Redesigning a minibinder for a DUF11 domain-containing protein

The target is a DUF11 domain-containing protein from Streptosporangiaceae, possibly a single domain of it: MRRHLTAFAAIALAGGMLLTPGGANAAAAAPTAAHVAPPLSPLKLTAYYPRRVYAGDTITYTLRTRNTGDWATDIAYVGGYVPRQARKVRITGPSGSICEADGREVGCLLDTLKPGRSVTIKVKVWLRSSARGTAAAEFASASIDVPAGGLDTLDIHGIDVGTDLKYVRVKTRIL

The starting binder: EEEEEEEEEEFKKYKKLMKKFLKKIPKNSKKYKKLKKVLKLMIKAYKKNFFNFKIIFKLFIKVLKQ

In silico complex, binder last:
Amino acid sequence: MRRHLTAFAAIALAGGMLLTPGGANAAAAAPTAAHVAPPLSPLKLTAYYPRRVYAGDTITYTLRTRNTGDWATDIAYVGGYVPRQARKVRITGPSGSICEADGREVGCLLDTLKPGRSVTIKVKVWLRSSARGTAAAEFASASIDVPAGGLDTLDIHGIDVGTDLKYVRVKTRIL
Amino acid sequence: EEEEEEEEEEFKKYKKLMKKFLKKIPKNSKKYKKLKKVLKLMIKAYKKNFFNFKIIFKLFIKVLKQ
């Protein structure tokens, strides 16, 4: 599902090549430092999951979200969709997180995540005893940074700059 | 097409409702600041077609009730 990459996002060029490499002179010479928008805190999501399970088993997805940027998040979020074969779902996060599961959907609000730090979310899925095929899940993380001047200076460009919304898709074969 | 218009109208209703709840919270409070960030997350999720905005609304209510 890399194709859902928001290549057409206003910062699609920022998607790894524009802001760092040969564009450093052009992008750094651009008014980035003079721009009042706050820096964004990119989050990298890593999912740990079993490759194979039996019907009726429990799958535990371990989702680690790391702040790979230089600034702390104001708020971080991890969410996604569990396999359709789930009969029960539980999501838990670290102390201070607020999590919810609703059908196949899960989500957790996380507090500030400092640069270089990681937090772990666990998603537990109880498969139906009749489950067959492939248990497919997808998860993503996002950060929200409040621009300088608070929410009154909010526009969509200031919020979305540097945020990488990319699903991590995982599959588990049901034996 | 009809489902997209219906979903957009539903999103606008959720957004208006969240703003109404925010008006009842002291603007200098920690709760207000957190709820406003959750509102921004819901708007971002809808605009980017990421995450279901309804589950984010449920999370908003959980924060509100704390």

All structures and effects here are computed, not measured, and come from scoring the interface in predicted complexes.

The first candidate makes the binder replacement Q66->E, and the modelled interaction gets weaker. Q66, the binder's C-terminal residue, rests against the target's I98, whereas glutamate only grazes it. A charged group may be less suited to this hydrophobic neighbor.

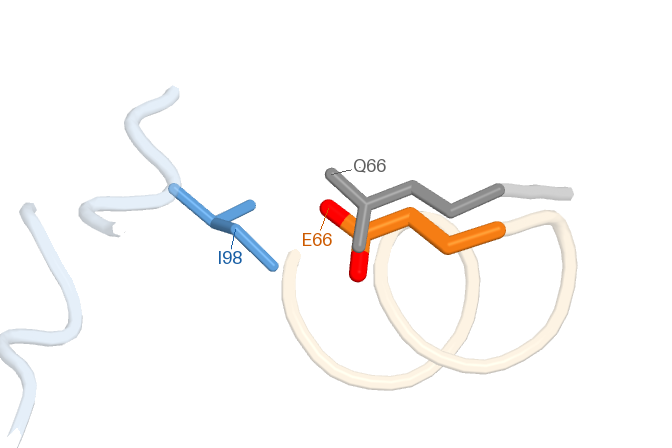
Q66->E beside the target's I98, with the old side chain gray, the new one orange and target residues blue. Here and below, any dashes link polar atoms that lie close in one sampled model; the discussion ignores those that don't recur across predictions.

With I55->L, in the binder's third helix, predicted binding is about the same. Leucine meets the target's E100, E105 and V106 just as isoleucine does, so either shape seems to fit. The starting design remains the incumbent, the best so far.

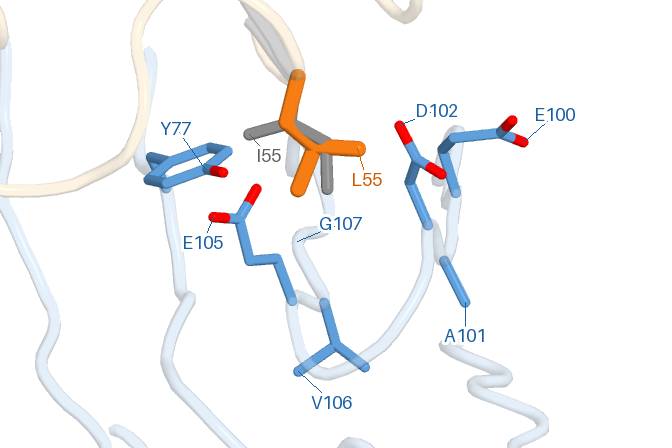
I55->L with target residues including E100, E105 and V106.

F51->M is predicted to diminish binding sharply. From the loop between the second and third helices, F51 lies against the target's Y77, G79 and A140, and its backbone hydrogen bonds to the target's Y167. The methionine variant cannot be placed reliably on the target. A flat, rigid ring probably covers the small glycine and alanine better than a flexible chain can.

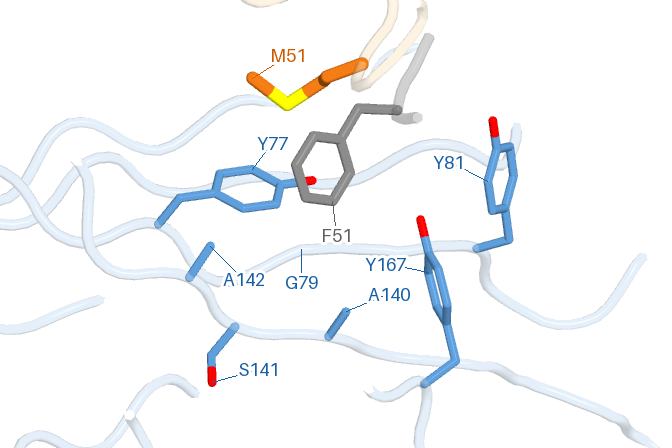
F51->M near the target's Y77, G79, A140 and Y167.

Combining K58->W, K62->E and V63->I in the third helix gives a candidate that is far inferior by the score. In the incumbent, K58 forms a salt bridge with the target's D102 and K62 with its E100, while V63 touches its I98. The variant has no dependable binding mode. Removing both positive charges and adding a negative one beside these acids is a plausible cause, though no single replacement can be blamed.

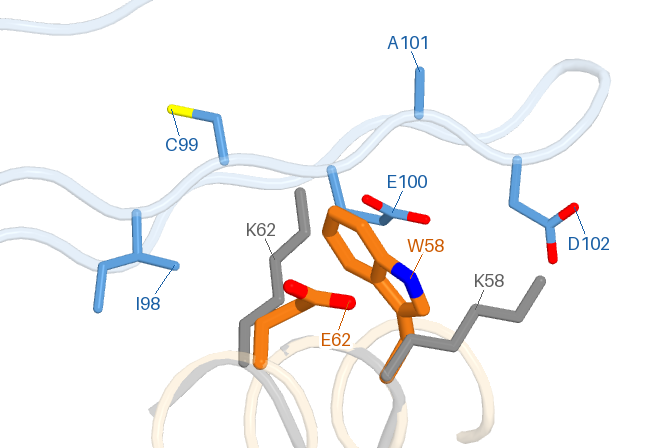
K58->W and K62->E laid onto the earlier design's pose, beside target residues I98 to D102.

K37->P underperforms badly in silico. K37, in the second helix, forms a salt bridge with the target's D74 and contacts its I75 and V146. With proline, the position of the binder becomes uncertain. Proline lacks the backbone NH that a helix relies on, so it may distort the helix as well as give up those contacts.

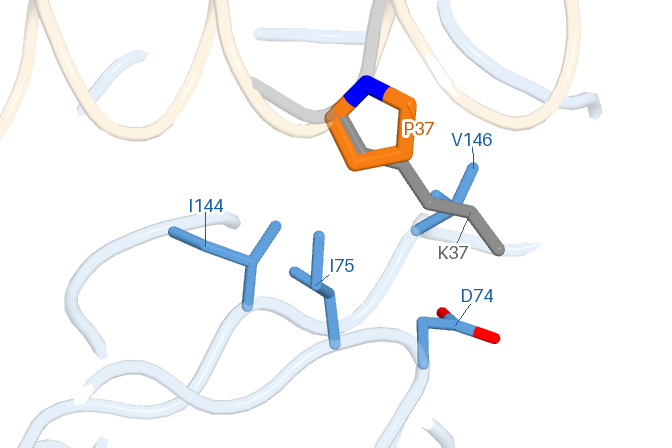
K37->P laid onto the earlier design's pose, near the target's D74, I75 and V146.

Q66->Y is predicted to weaken binding greatly. Glutamine's contact with the target's I98 gives way to a complex too uncertain to interpret. One terminal contact does not explain so large an effect, but neither an acid nor an aromatic ring has matched glutamine here.

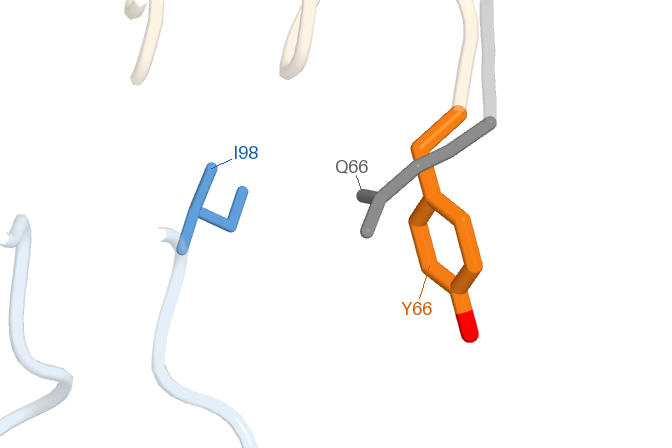
Q66->Y next to the target's I98.

With K44->I in the second helix, the modelled interaction gets stronger. The lysine hydrogen bonds to the target's T163 and the backbone of its S143, and also touches its L165. Isoleucine instead settles against the target's I144 and L154. Covering these hydrophobic side chains is apparently worth more than the lost hydrogen bonds. This candidate becomes the incumbent.

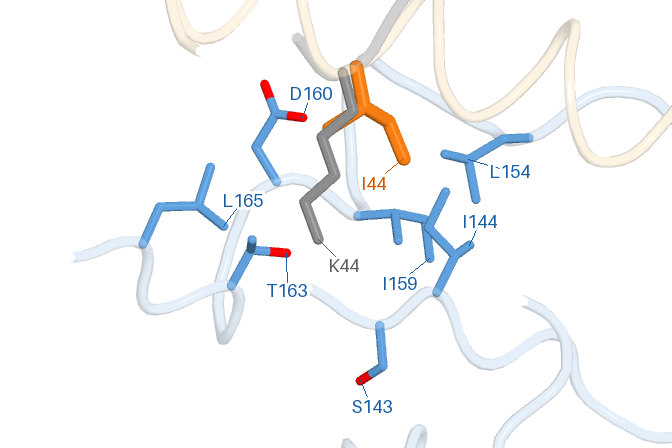
K44->I among target residues including S143, I144, L154 and T163.

One helical turn away, K40->Y is predicted to boost binding. In the incumbent, K40 touches the target's V146, whereas tyrosine reaches its I75, I144 and L151. The broad ring likely covers this hydrophobic patch better than a slim, charged lysine. Y40 is carried forward alongside I44.

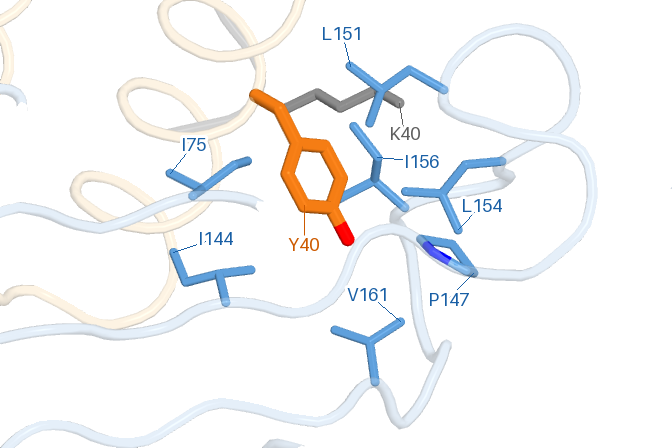
K40->Y with target residues including I75, I144 and L151.

N28->G leaves the modelled interaction essentially unchanged. Neither residue makes a lasting contact with the target from this binder loop, which fits the neutral result. The incumbent keeps N28.

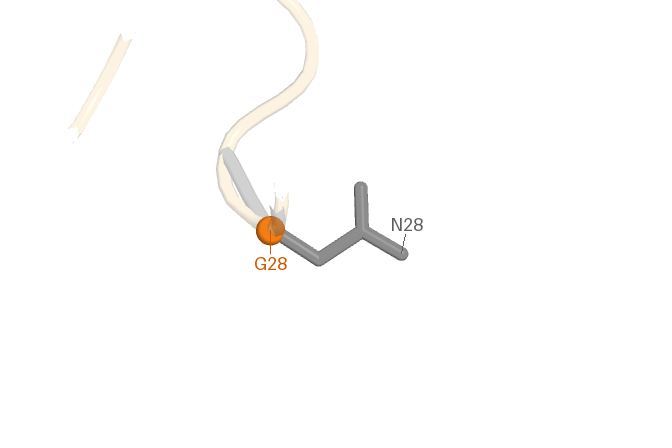
N28->G with the old binder laid onto the new pose and no target residue close enough to draw.

K34->R, in the second helix, is level with the incumbent by the score and is not adopted. Lysine touches the target's L109, and arginine touches its I98 instead. One long, positive side chain seems to do as well as the other.

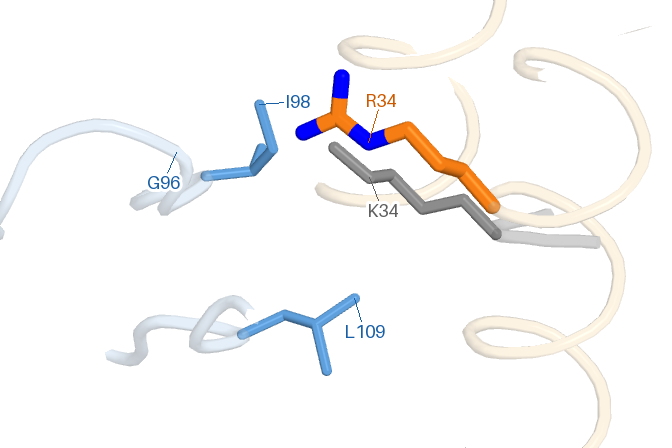
K34->R near the target's G96, I98 and L109.

The modelled interaction gets much weaker with K62->F. The lysine lies along the target's I98, hydrogen bonds to the backbone of its C99 and forms the salt bridge with its E100. Phenylalanine retains only the I98 contact, and the binder's Q66 loses its own contact with that residue. The charged tip of K62 appears to matter in a way that a ring cannot replace.

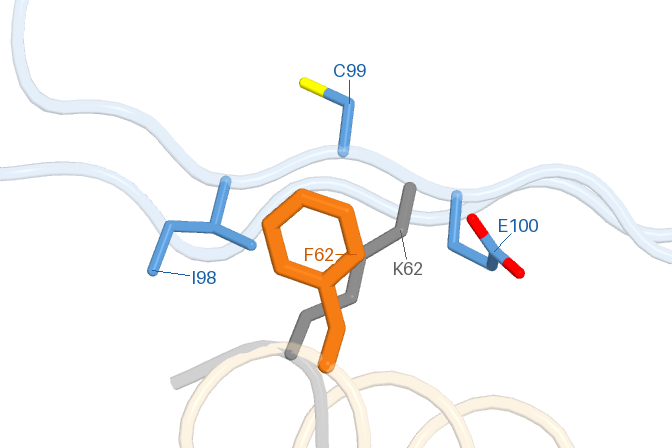
K62->F beside the target's I98, C99 and E100.

A candidate with K34->G, V38->I and L41->R, all in the second helix, is far inferior in silico. In the incumbent, K34 touches the target's L109, V38 only brushes it, and L41 sits against the target's I75 and Y77. The variant yields no trustworthy placement. Arginine may force a charge into a hydrophobic spot and glycine may loosen the helix, but the effects cannot be separated.

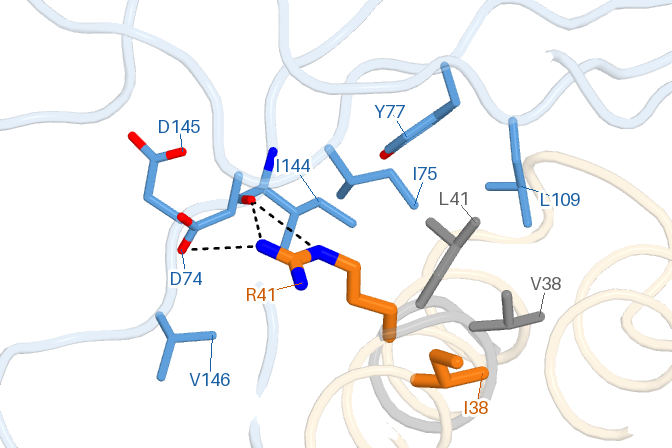
L41->R and V38->I with target residues including I75, Y77 and L109.

F50->Y makes little difference to predicted binding. This loop residue keeps its contact with the target's L165, and as tyrosine also touches the target's V161 and makes a backbone hydrogen bond to its Y167. The extra contacts bring no clear gain, so F50 stays, though either ring seems acceptable.

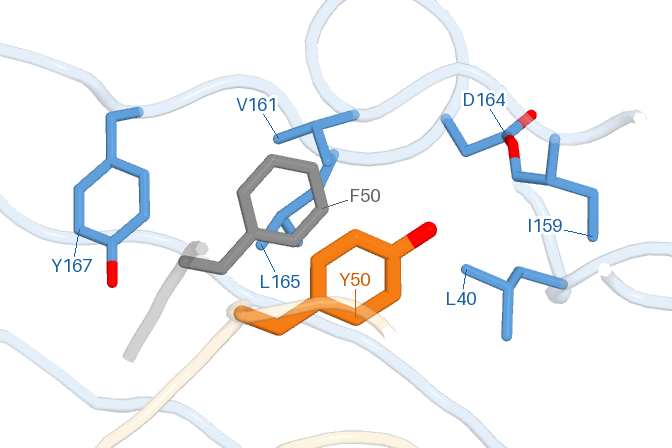
F50->Y near the target's V161, L165 and Y167.

Together, V38->N, F51->R and N52->F are predicted to diminish binding severely. The incumbent's F51 covers the target's Y77, G79, A140 and A142, its N52 hydrogen bonds to the target's E105, and its V38 is only marginally engaged. No reliable complex emerges for the variant. Losing the F51 ring could be enough, given the methionine result, but the other replacements may contribute.

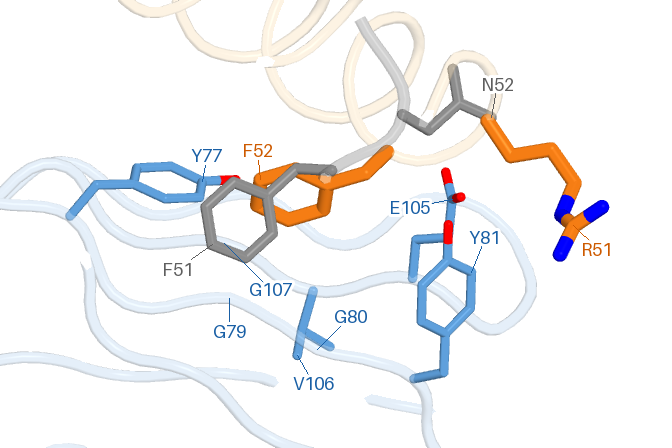
F51->R and N52->F laid onto the earlier design's pose, near target residues including Y77, G79 and E105.

K62->Y underperforms the incumbent by a wide margin in silico. Like phenylalanine, tyrosine keeps the contact with the target's I98 but loses the bonds to its C99 and E100, and the binder's Q66 again leaves I98. Farther off, the binder's Y40 gains a hydrogen bond to the backbone of the target's L151 and loses its I75. A hydroxyl is evidently no substitute for lysine's charged amine.

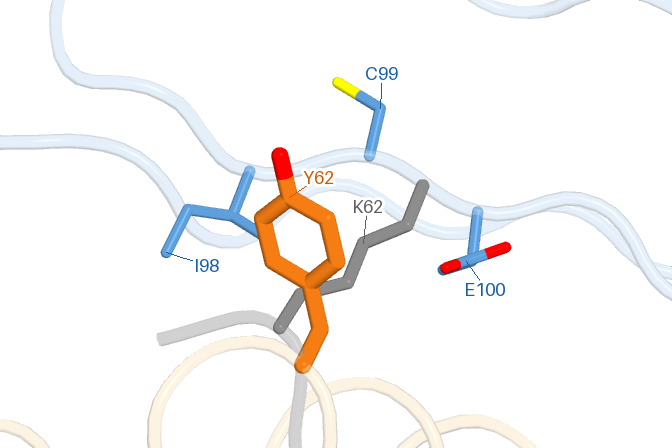
K62->Y beside the target's I98, C99 and E100.

The combination of K37->L, K54->R and L59->I is predicted to strengthen binding, and it becomes the incumbent. L37 gives up lysine's hydrogen bond to the backbone of the target's D74, keeps the contact with its I75, and adds its I144, V146 and L151. In the third helix, I59 still meets the target's Y77 and E100 but trades I98 and C99 for G107, C108 and L109. Position 54 has no persistent contact as either residue.

Neighbors shift too. The binder's K33 forms a salt bridge with the target's D74 and its Y32 reaches the target's L151, while Y40 and I44 shed some of the contacts that L37 now makes. Better hydrophobic coverage is a reasonable explanation, but no replacement can claim the gain alone.

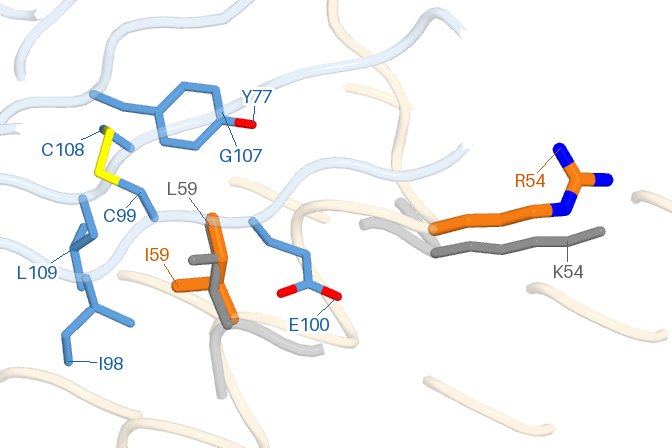
L59->I and K54->R with target residues including Y77, E100 and G107 to L109.

Tried on this new incumbent, N28->G again has no appreciable effect on predicted binding. The position still makes no stable contact with the target, and asparagine stays.

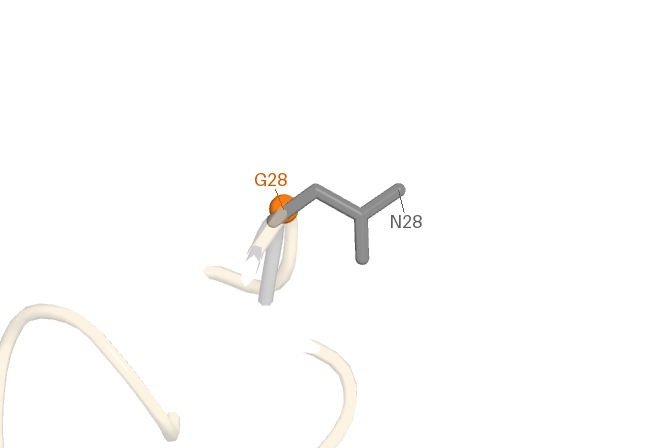
N28->G, with no target residue near enough to be drawn.

The best design overall carries K37->L, K40->Y, K44->I, K54->R and L59->I. It is far superior to the start by the score, and its interface is predicted with confidence.

Its sequence: EEEEEEEEEEFKKYKKLMKKFLKKIPKNSKKYKKLKLVLYLMIIAYKKNFFNFRIIFKIFIKVLKQ

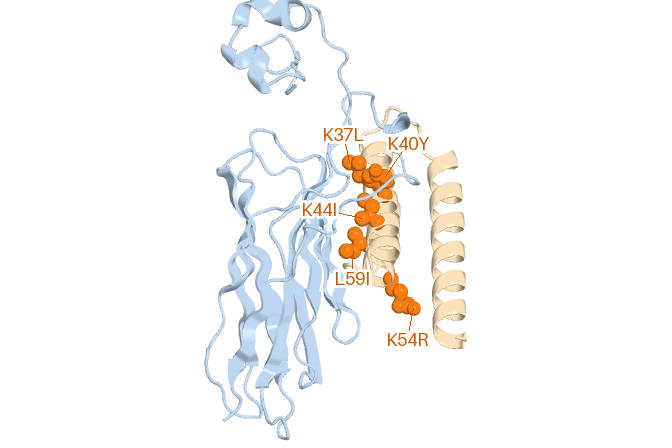
The whole final complex, with the target pale blue, the binder pale orange and side chains that differ from the start as orange spheres.

For this target, the predictions favor a hydrophobic face on the binder's second helix. L37, Y40, L41 and I44 together cover the target's I75, Y77, I144, V146, L151, L154 and I159, with the individually supported gains coming from tyrosine at 40 and isoleucine at 44. In the following loop, they favor phenylalanine at 51, over the target's Y77, G79, A140 and A142, and accept phenylalanine or tyrosine at 50. On the third helix, isoleucine or leucine serves at 55, and I59 belongs to the best combination.

Around this core, the favored design pairs binder lysines with target acids: K33 with D74, K34 with D111, K48 with D160, K58 with D102 and K62 with E100. The evidence is clearest for K62, while arginine is tolerated at 34. The predictions argue against aromatic rings at 62, methionine at 51, proline at 37, and glutamate or tyrosine in place of Q66. Arginine at 41 or 51, tryptophan at 58 and glutamate at 62 are also suspect, although each was tried only alongside other replacements.